The target is an acyl-CoA thioesterase from Burkholderiales, or possibly one domain of it. The site of interest takes in a beta strand near its N-terminus, the neighbouring strand and nearby helices.

Target sequence: MLSYVHPVRIGFGDCDPAGIVYYPNFFRWFDDAVHAMFFSIGESHDRSREQDLIVWPLADAGASFRAPARYNECIEIHSRVESFTAKTFRVAHRAMRGDTLLAEGWEVRFIGEPHPDDPKRMRAIPLPESLRRLFDDTAAPSAQP

The starting design is a 67-residue minibinder: GYDVFVGIARIEGKISLVKILSKDGEVVAEEIVLKNATKEEAKKEIEKIAKEYKNAKNIEHLLKILN

The two are predicted to dock like this:
Amino acid sequence: MLSYVHPVRIGFGDCDPAGIVYYPNFFRWFDDAVHAMFFSIGESHDRSREQDLIVWPLADAGASFRAPARYNECIEIHSRVESFTAKTFRVAHRAMRGDTLLAEGWEVRFIGEPHPDDPKRMRAIPLPESLRRLFDDTAAPSAQP
Amino acid sequence: GYDVFVGIARIEGKISLVKILSKDGEVVAEEIVLKNATKEEAKKEIEKIAKEYKNAKNIEHLLKILN
Repeated sequence: MLSYVHPVRIGFGDCDPAGIVYYPNFFRWFDDAVHAMFFSIGESHDRSREQDLIVWPLADAGASFRAPARYNECIEIHSRVESFTAKTFRVAHRAMRGDTLLAEGWEVRFIGEPHPDDPKRMRAIPLPESLRRLFDDTAAPSAQP
Repeated sequence: GYDVFVGIARIEGKISLVKILSKDGEVVAEEIVLKNATKEEAKKEIEKIAKEYKNAKNIEHLLKILN
């Protein structure tokens, strides 16, 4: 199972006038965490350069918000690849301040390429074997849709 | 100055560390400082970063979550 802990310092621009994080910023931090997680294993950089691929478009996402986060707090995004299919992977996120759960979320993502019939469209490719091996440790693969 | 953060990646029981430098809320550098390491190697590297950078953030918490 691939997991990553992504640190965040909450800035002034991340907050509403009361100094509480404006909730869409959790999704930005989830996105940052996914990109840093793949940067940490090196595979995504090599993959993008070799194949003119689009990494990692969002197919679906959601979140629940448990407690407020405030300006100047240091938090972490704890991310893990919890499952995958032939073409998609699911990342679970927990935003933490120490031991306090602030938010939890999930994303379904894929690797895109230009569609062969229309380069203005995109299609999902099968996950590369190298990524599937990295995901497959404790992740539960799903039947291909 | 600048703030120093450490991101922790885990795969197949091994740990990789990303050192992140930020200034005024912006990331200015990212570097993989340890790849596919043991927990003990990761703790040593985090402690080295903590000694090298007095402004390193969340170091105590990072050591806790490695356990």

All structures and binding changes described here are computational predictions, and none has been observed experimentally. Each round alters the parent, meaning the best design so far, and is judged against it. The starting design has no reliable placement on the target.

The first substitution, I8L in the binder's first strand, is predicted to stabilize the complex. The binder now takes up a defined position, with a backbone hydrogen bond from Leu8 to target Val5. The side chain does not make that bond, so moving its branch point away from the backbone may help indirectly, by letting the strand settle. This variant becomes the parent.

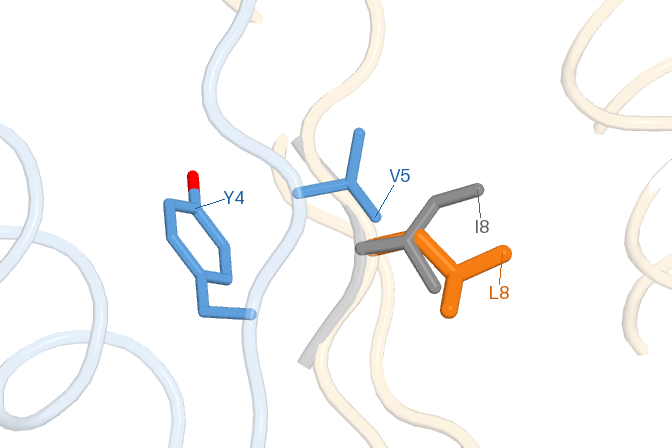
I8L beside target Tyr4 and Val5, with the old side chain in gray, the new one in orange and target residues in blue. Only one of the repeated predictions is pictured each time, with dashes for its possible hydrogen bonds; the text follows the consensus of the predictions, so the two can differ.

At the same position, L8Y is predicted to be highly damaging. The binder loses its defined placement, and with it any evidence of the bond to target Val5. A rigid aromatic ring may be too bulky where the two backbones meet, and Leu8 stays.

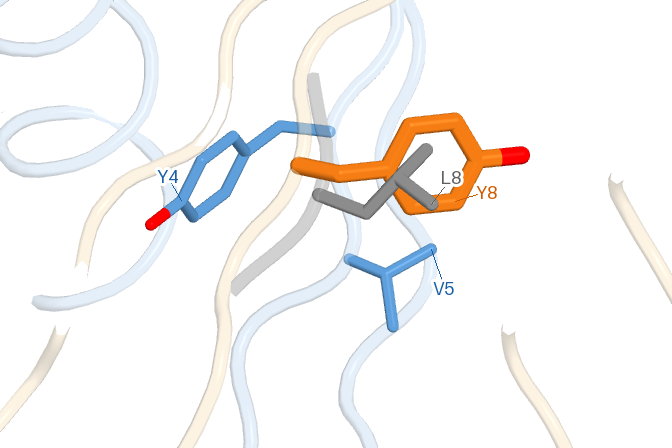
L8Y with target Tyr4 and Val5.

Next, G13D with I32W is predicted to destabilize the complex. In the parent, loop residue Gly13 has no lasting target contact, while Ile32 in the third strand rests against target Phe39 and Ser40. The variant cannot be placed reliably. Tryptophan could crowd that helix, or aspartate could restrict the loop, but the effects cannot be separated.

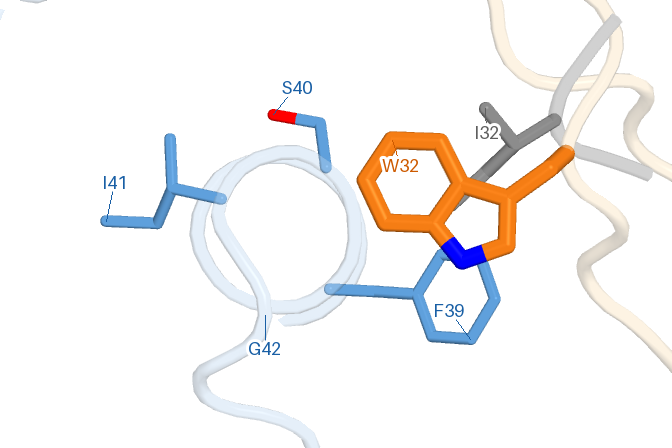
I32W with target Phe39, Ser40, Ile41 and Gly42.

A variant carrying L8A and I65E is expected to be a weaker binder, again with an uncertain position. Alanine removes most of the side chain at the backbone link to target Val5. Ile65, in the binder's second helix, only grazes target Glu76 and His78, and a glutamate there might be repelled by Glu76. Either change could be responsible.

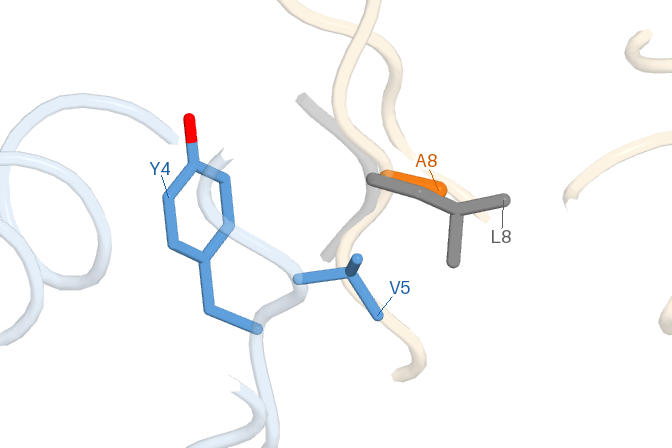
L8A, overlaid on the parent's pose, with target Tyr4 and Val5.

V6R is predicted to destabilize the complex severely. Binder Val6 only brushes target Val5 and Pro7, yet with arginine no dependable binding mode remains. Such slight contacts do not explain the loss, so the position may instead support the binder's own fold.

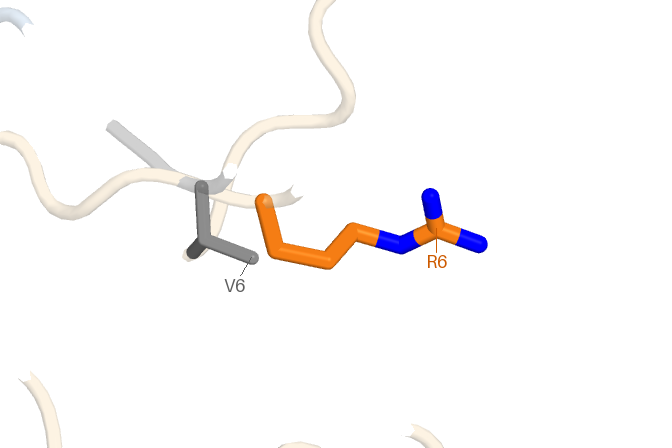
V6R, overlaid on the parent's pose, with no target residue near enough to draw.

Combining V6A with E12L is predicted to be very damaging. Binder loop residue Glu12 lies against target Asp137, so leucine would remove a clash of like charges, but the variant has no settled position. Shrinking Val6 may outweigh any relief, although neither substitution is tested alone.

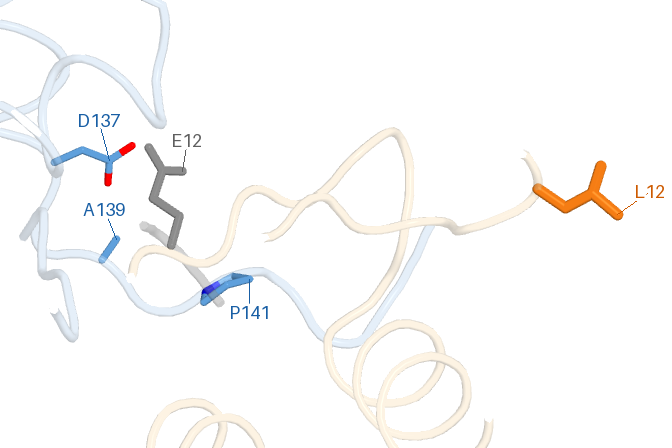
E12L, overlaid on the parent's pose, with target Asp137, Ala139 and Pro141.

With D3S, the design is expected to be a weaker binder. Asp3, early in the first strand, lies against target Arg9 and forms a salt bridge with it. Serine is shorter and uncharged, and the binder's placement becomes uncertain, suggesting that this charge pair helps anchor it.

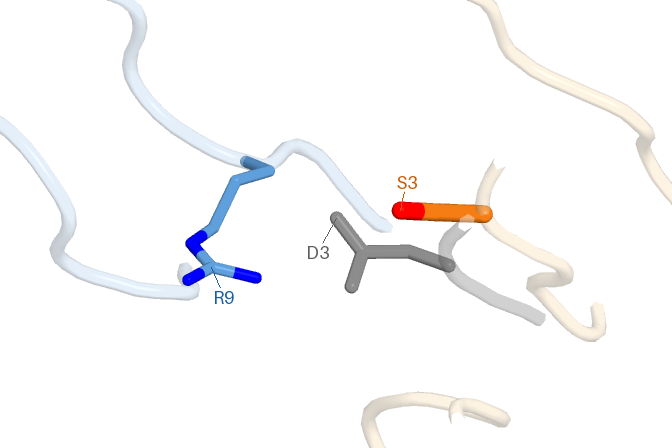
D3S with target Arg9.

The pair V6I and I11L is predicted to be advantageous. Ile6 skims target Val5 and Pro7 as valine did, and Leu11 keeps isoleucine's hydrophobic contacts with target Leu2 and Leu134. Binder Ala9 loses its packing against target Tyr4. These contacts do not account for the gain, which may reflect a subtler fit. Both substitutions enter the parent.

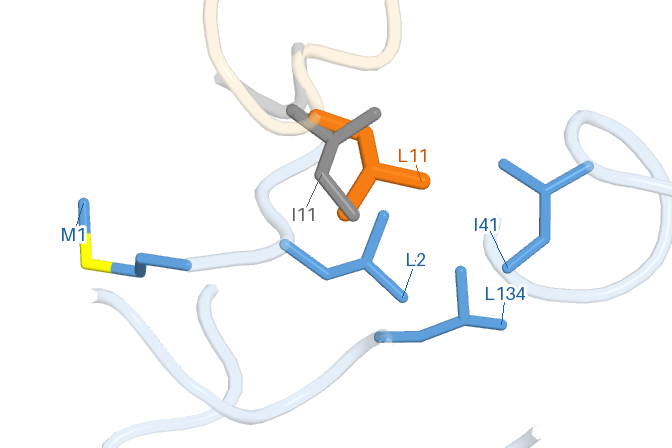
I11L with target Met1, Leu2, Ile41 and Leu134.

Reverting with I6V while adding A9N is predicted to destabilize the complex. Ala9 had only faint contact with target Ser3, Tyr4 and Ser40. Asn9 hydrogen-bonds to the Ser3 backbone and to Ser40, and presses against Tyr4 and Ser40. Binder Val18 also reaches Tyr4, but binder Asp3 no longer packs against target Arg9. New hydrogen bonds need not repay the cost of burying a polar group, though the reversion, which leaves position 6's contacts unchanged, may also contribute.

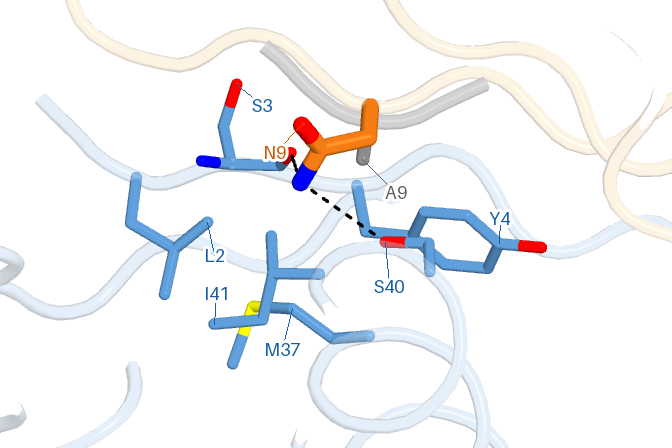
A9N with target Leu2, Ser3, Tyr4, Met37, Ser40 and Ile41.

G7Y together with H61Q is expected to give a far weaker binder, and its position is unresolved. Binder Gly7 lightly touches target Tyr4, Val5 and Pro7, where a ring may not fit. His61 in the second helix had both leaned on target Glu76 and hydrogen-bonded to it, so disturbing that contact is another possible cause.

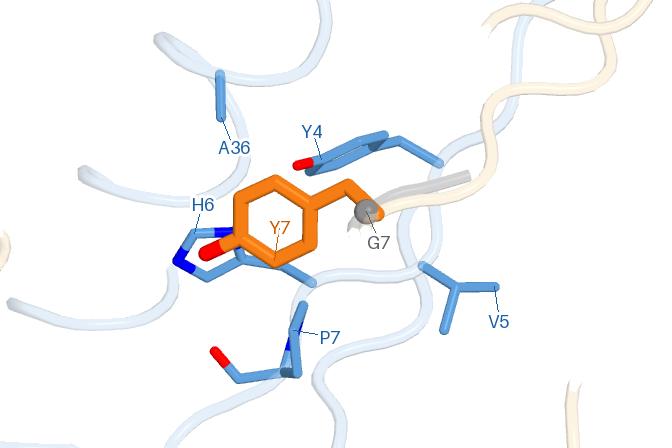
G7Y, overlaid on the parent's pose, with target Tyr4, Val5, His6, Pro7 and Ala36.

Introducing L11K and K35E is predicted to be damaging. The binder shifts: position 11 trades target Leu2 and Leu134 for a glancing contact with Phe65, and loop position 35 leaves target Ile41 and just reaches Tyr23. Binder Asp3 loses target Arg9, salt bridge included, and binder Phe5 loses target Cys74. Lysine plausibly suits the leucine patch poorly, but the charge reversal could matter too.

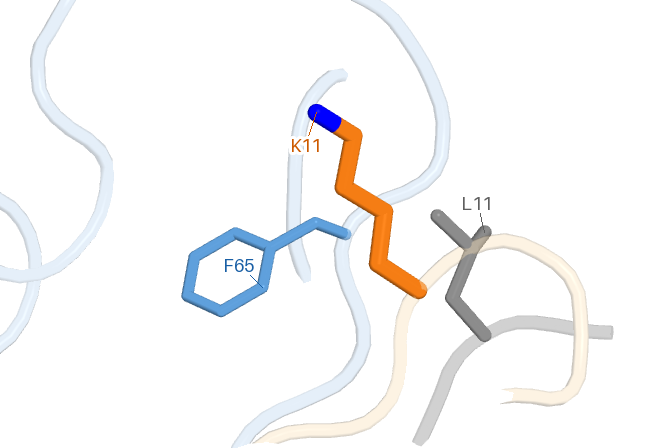
L11K with target Phe65, the parent binder being overlaid on the new pose.

A9M with E31D is predicted to destabilize the complex strongly, leaving no trustworthy placement. Methionine may overfill the space by target Ser3, Tyr4 and Ser40 that alanine fits. Binder Glu31 has only marginal contact with target Phe39, but aspartate could weaken the third strand.

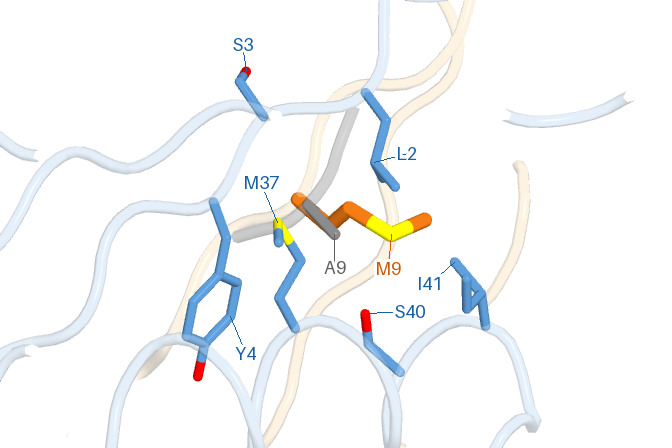
A9M with target Leu2, Ser3, Tyr4, Met37, Ser40 and Ile41.

On its own, H61S is predicted to be advantageous. Serine gives up histidine's packing against target Glu76 but keeps a hydrogen bond to it. Binder Glu12, Asn58 and Ile65 gain contacts with target Ala140, Pro7 and Val5, respectively. The smaller hydrogen-bond donor may let the helix sit closer, and Ser61 is carried forward.

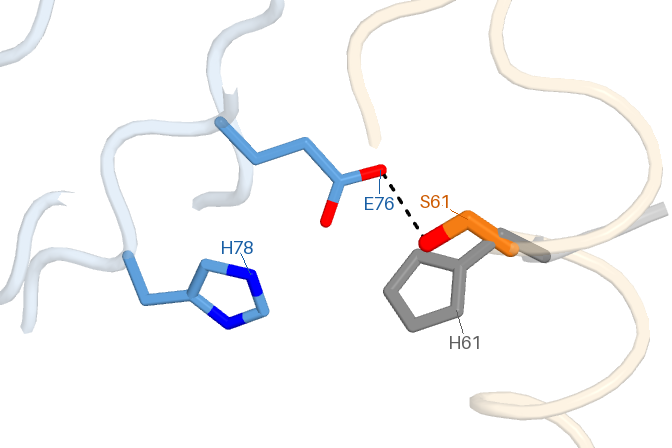
H61S with target Glu76 and His78.

The F5L variant is expected to be a stronger binder. Binder Phe5 spanned target Pro7, Val8, Arg9 and Cys74, whereas Leu5 meets only Pro7, and binder Glu12 loses target Ala140. The contacts offer no clear reason for the gain, though leucine may fit with less strain. The parent now carries Leu5.

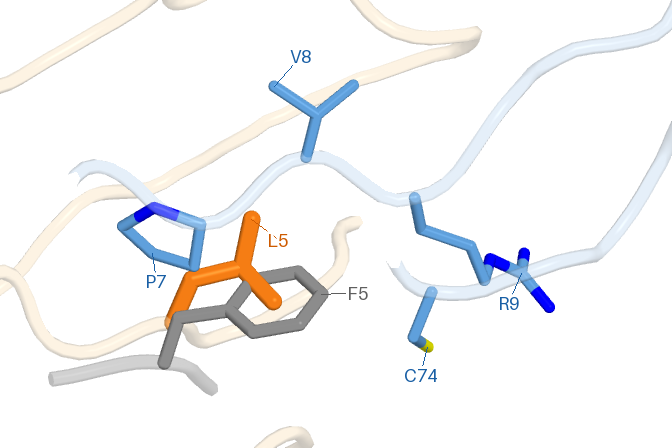
F5L with target Pro7, Val8, Arg9 and Cys74.

Together, D3I and E31L are predicted to be severely damaging, and the binding mode becomes unclear. Isoleucine cannot form the salt bridge with target Arg9, which echoes the D3S result. Leucine replaces a glutamate that scarcely reaches target Phe39, and its share of the loss is unknown.

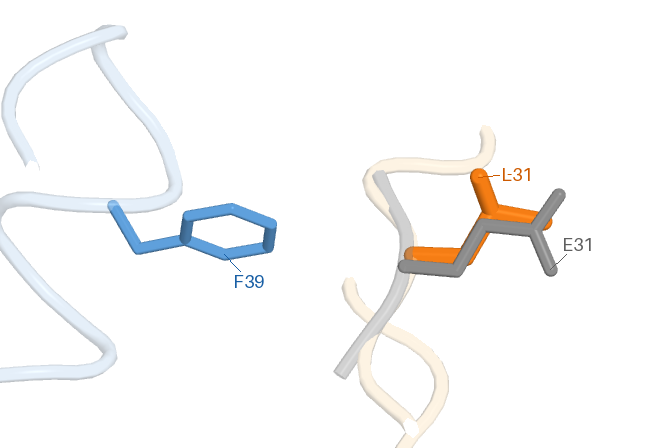
E31L, overlaid on the parent's pose, with target Phe39.

K14R is predicted to be tolerated, with essentially no change. Neither side chain makes a persistent target contact from this second-strand position, and both are positively charged. The parent keeps Lys14.

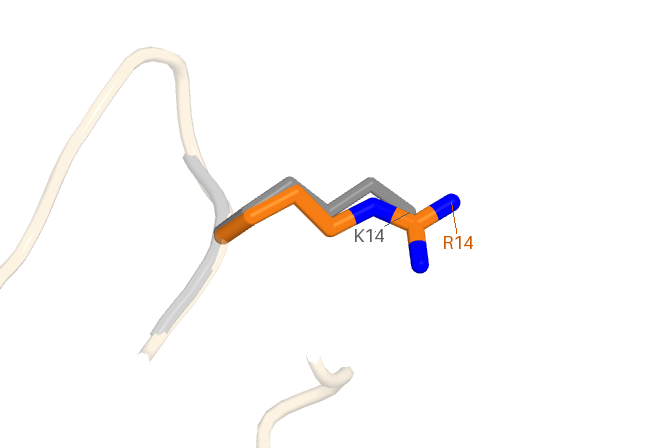
K14R, with no target residue near enough to draw.

L8M paired with K57L is predicted to stabilize the complex. Met8 preserves the backbone hydrogen bond to target Val5. In a binder loop, Leu57 keeps lysine's contact with target Cys74 and adds Arg9, while binder Leu62 replaces Ile65 against target Val5. Removing a positive charge near Arg9 may help, but neither substitution can be credited alone. Both are kept.

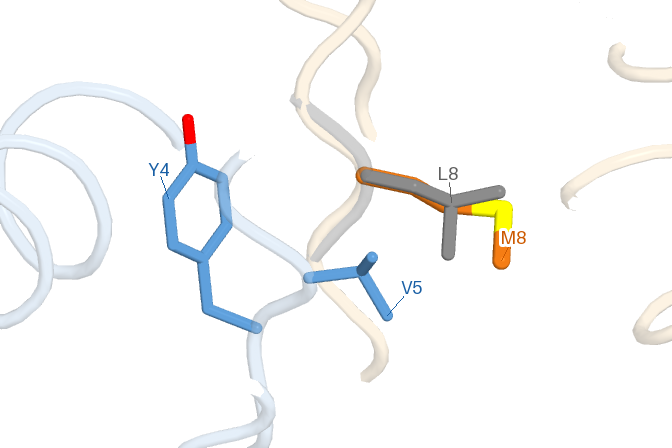
L8M with target Tyr4 and Val5.

This variant is the best overall. It differs from the start by F5L, V6I, I8M, I11L, K57L and H61S, has a confidently modelled interface, and is expected to be a much stronger binder.

Final sequence: GYDVLIGMARLEGKISLVKILSKDGEVVAEEIVLKNATKEEAKKEIEKIAKEYKNALNIESLLKILN

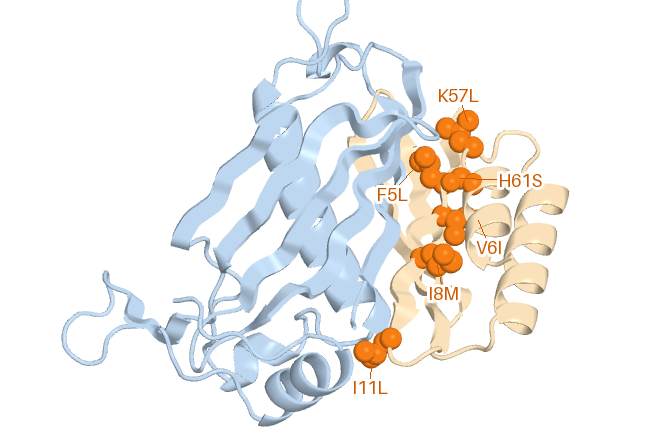
The final complex, with the target in pale blue, the binder in pale orange and side chains changed from the start as orange spheres.

For this target, the predictions favor a binder strand that pairs with the target's N-terminal strand, through backbone bonds from binder Met8 to Val5 and binder Arg10 to Ser3. Binder position 8 suits leucine or methionine, while positions 7 and 9 seem best kept small and position 6 valine or isoleucine. The favored polar anchors are Asp3 opposite target Arg9 and a small hydrogen-bond donor at 61 opposite target Glu76.

Around these, the predictions favor medium-sized nonpolar side chains on the binder: Leu5 and Ile20 on target Pro7, Leu11 on Leu2 and Thr138, Leu57 on Arg9 and Cys74, Leu62 on Val5, and Val18 and Ile32 on Phe39 and Ser40. They argue against tyrosine at binder position 8, arginine at 6 and losing the acid at 3. On the weaker evidence of paired substitutions, they also disfavor bulk at 7, 9 and 32 and charge at 11.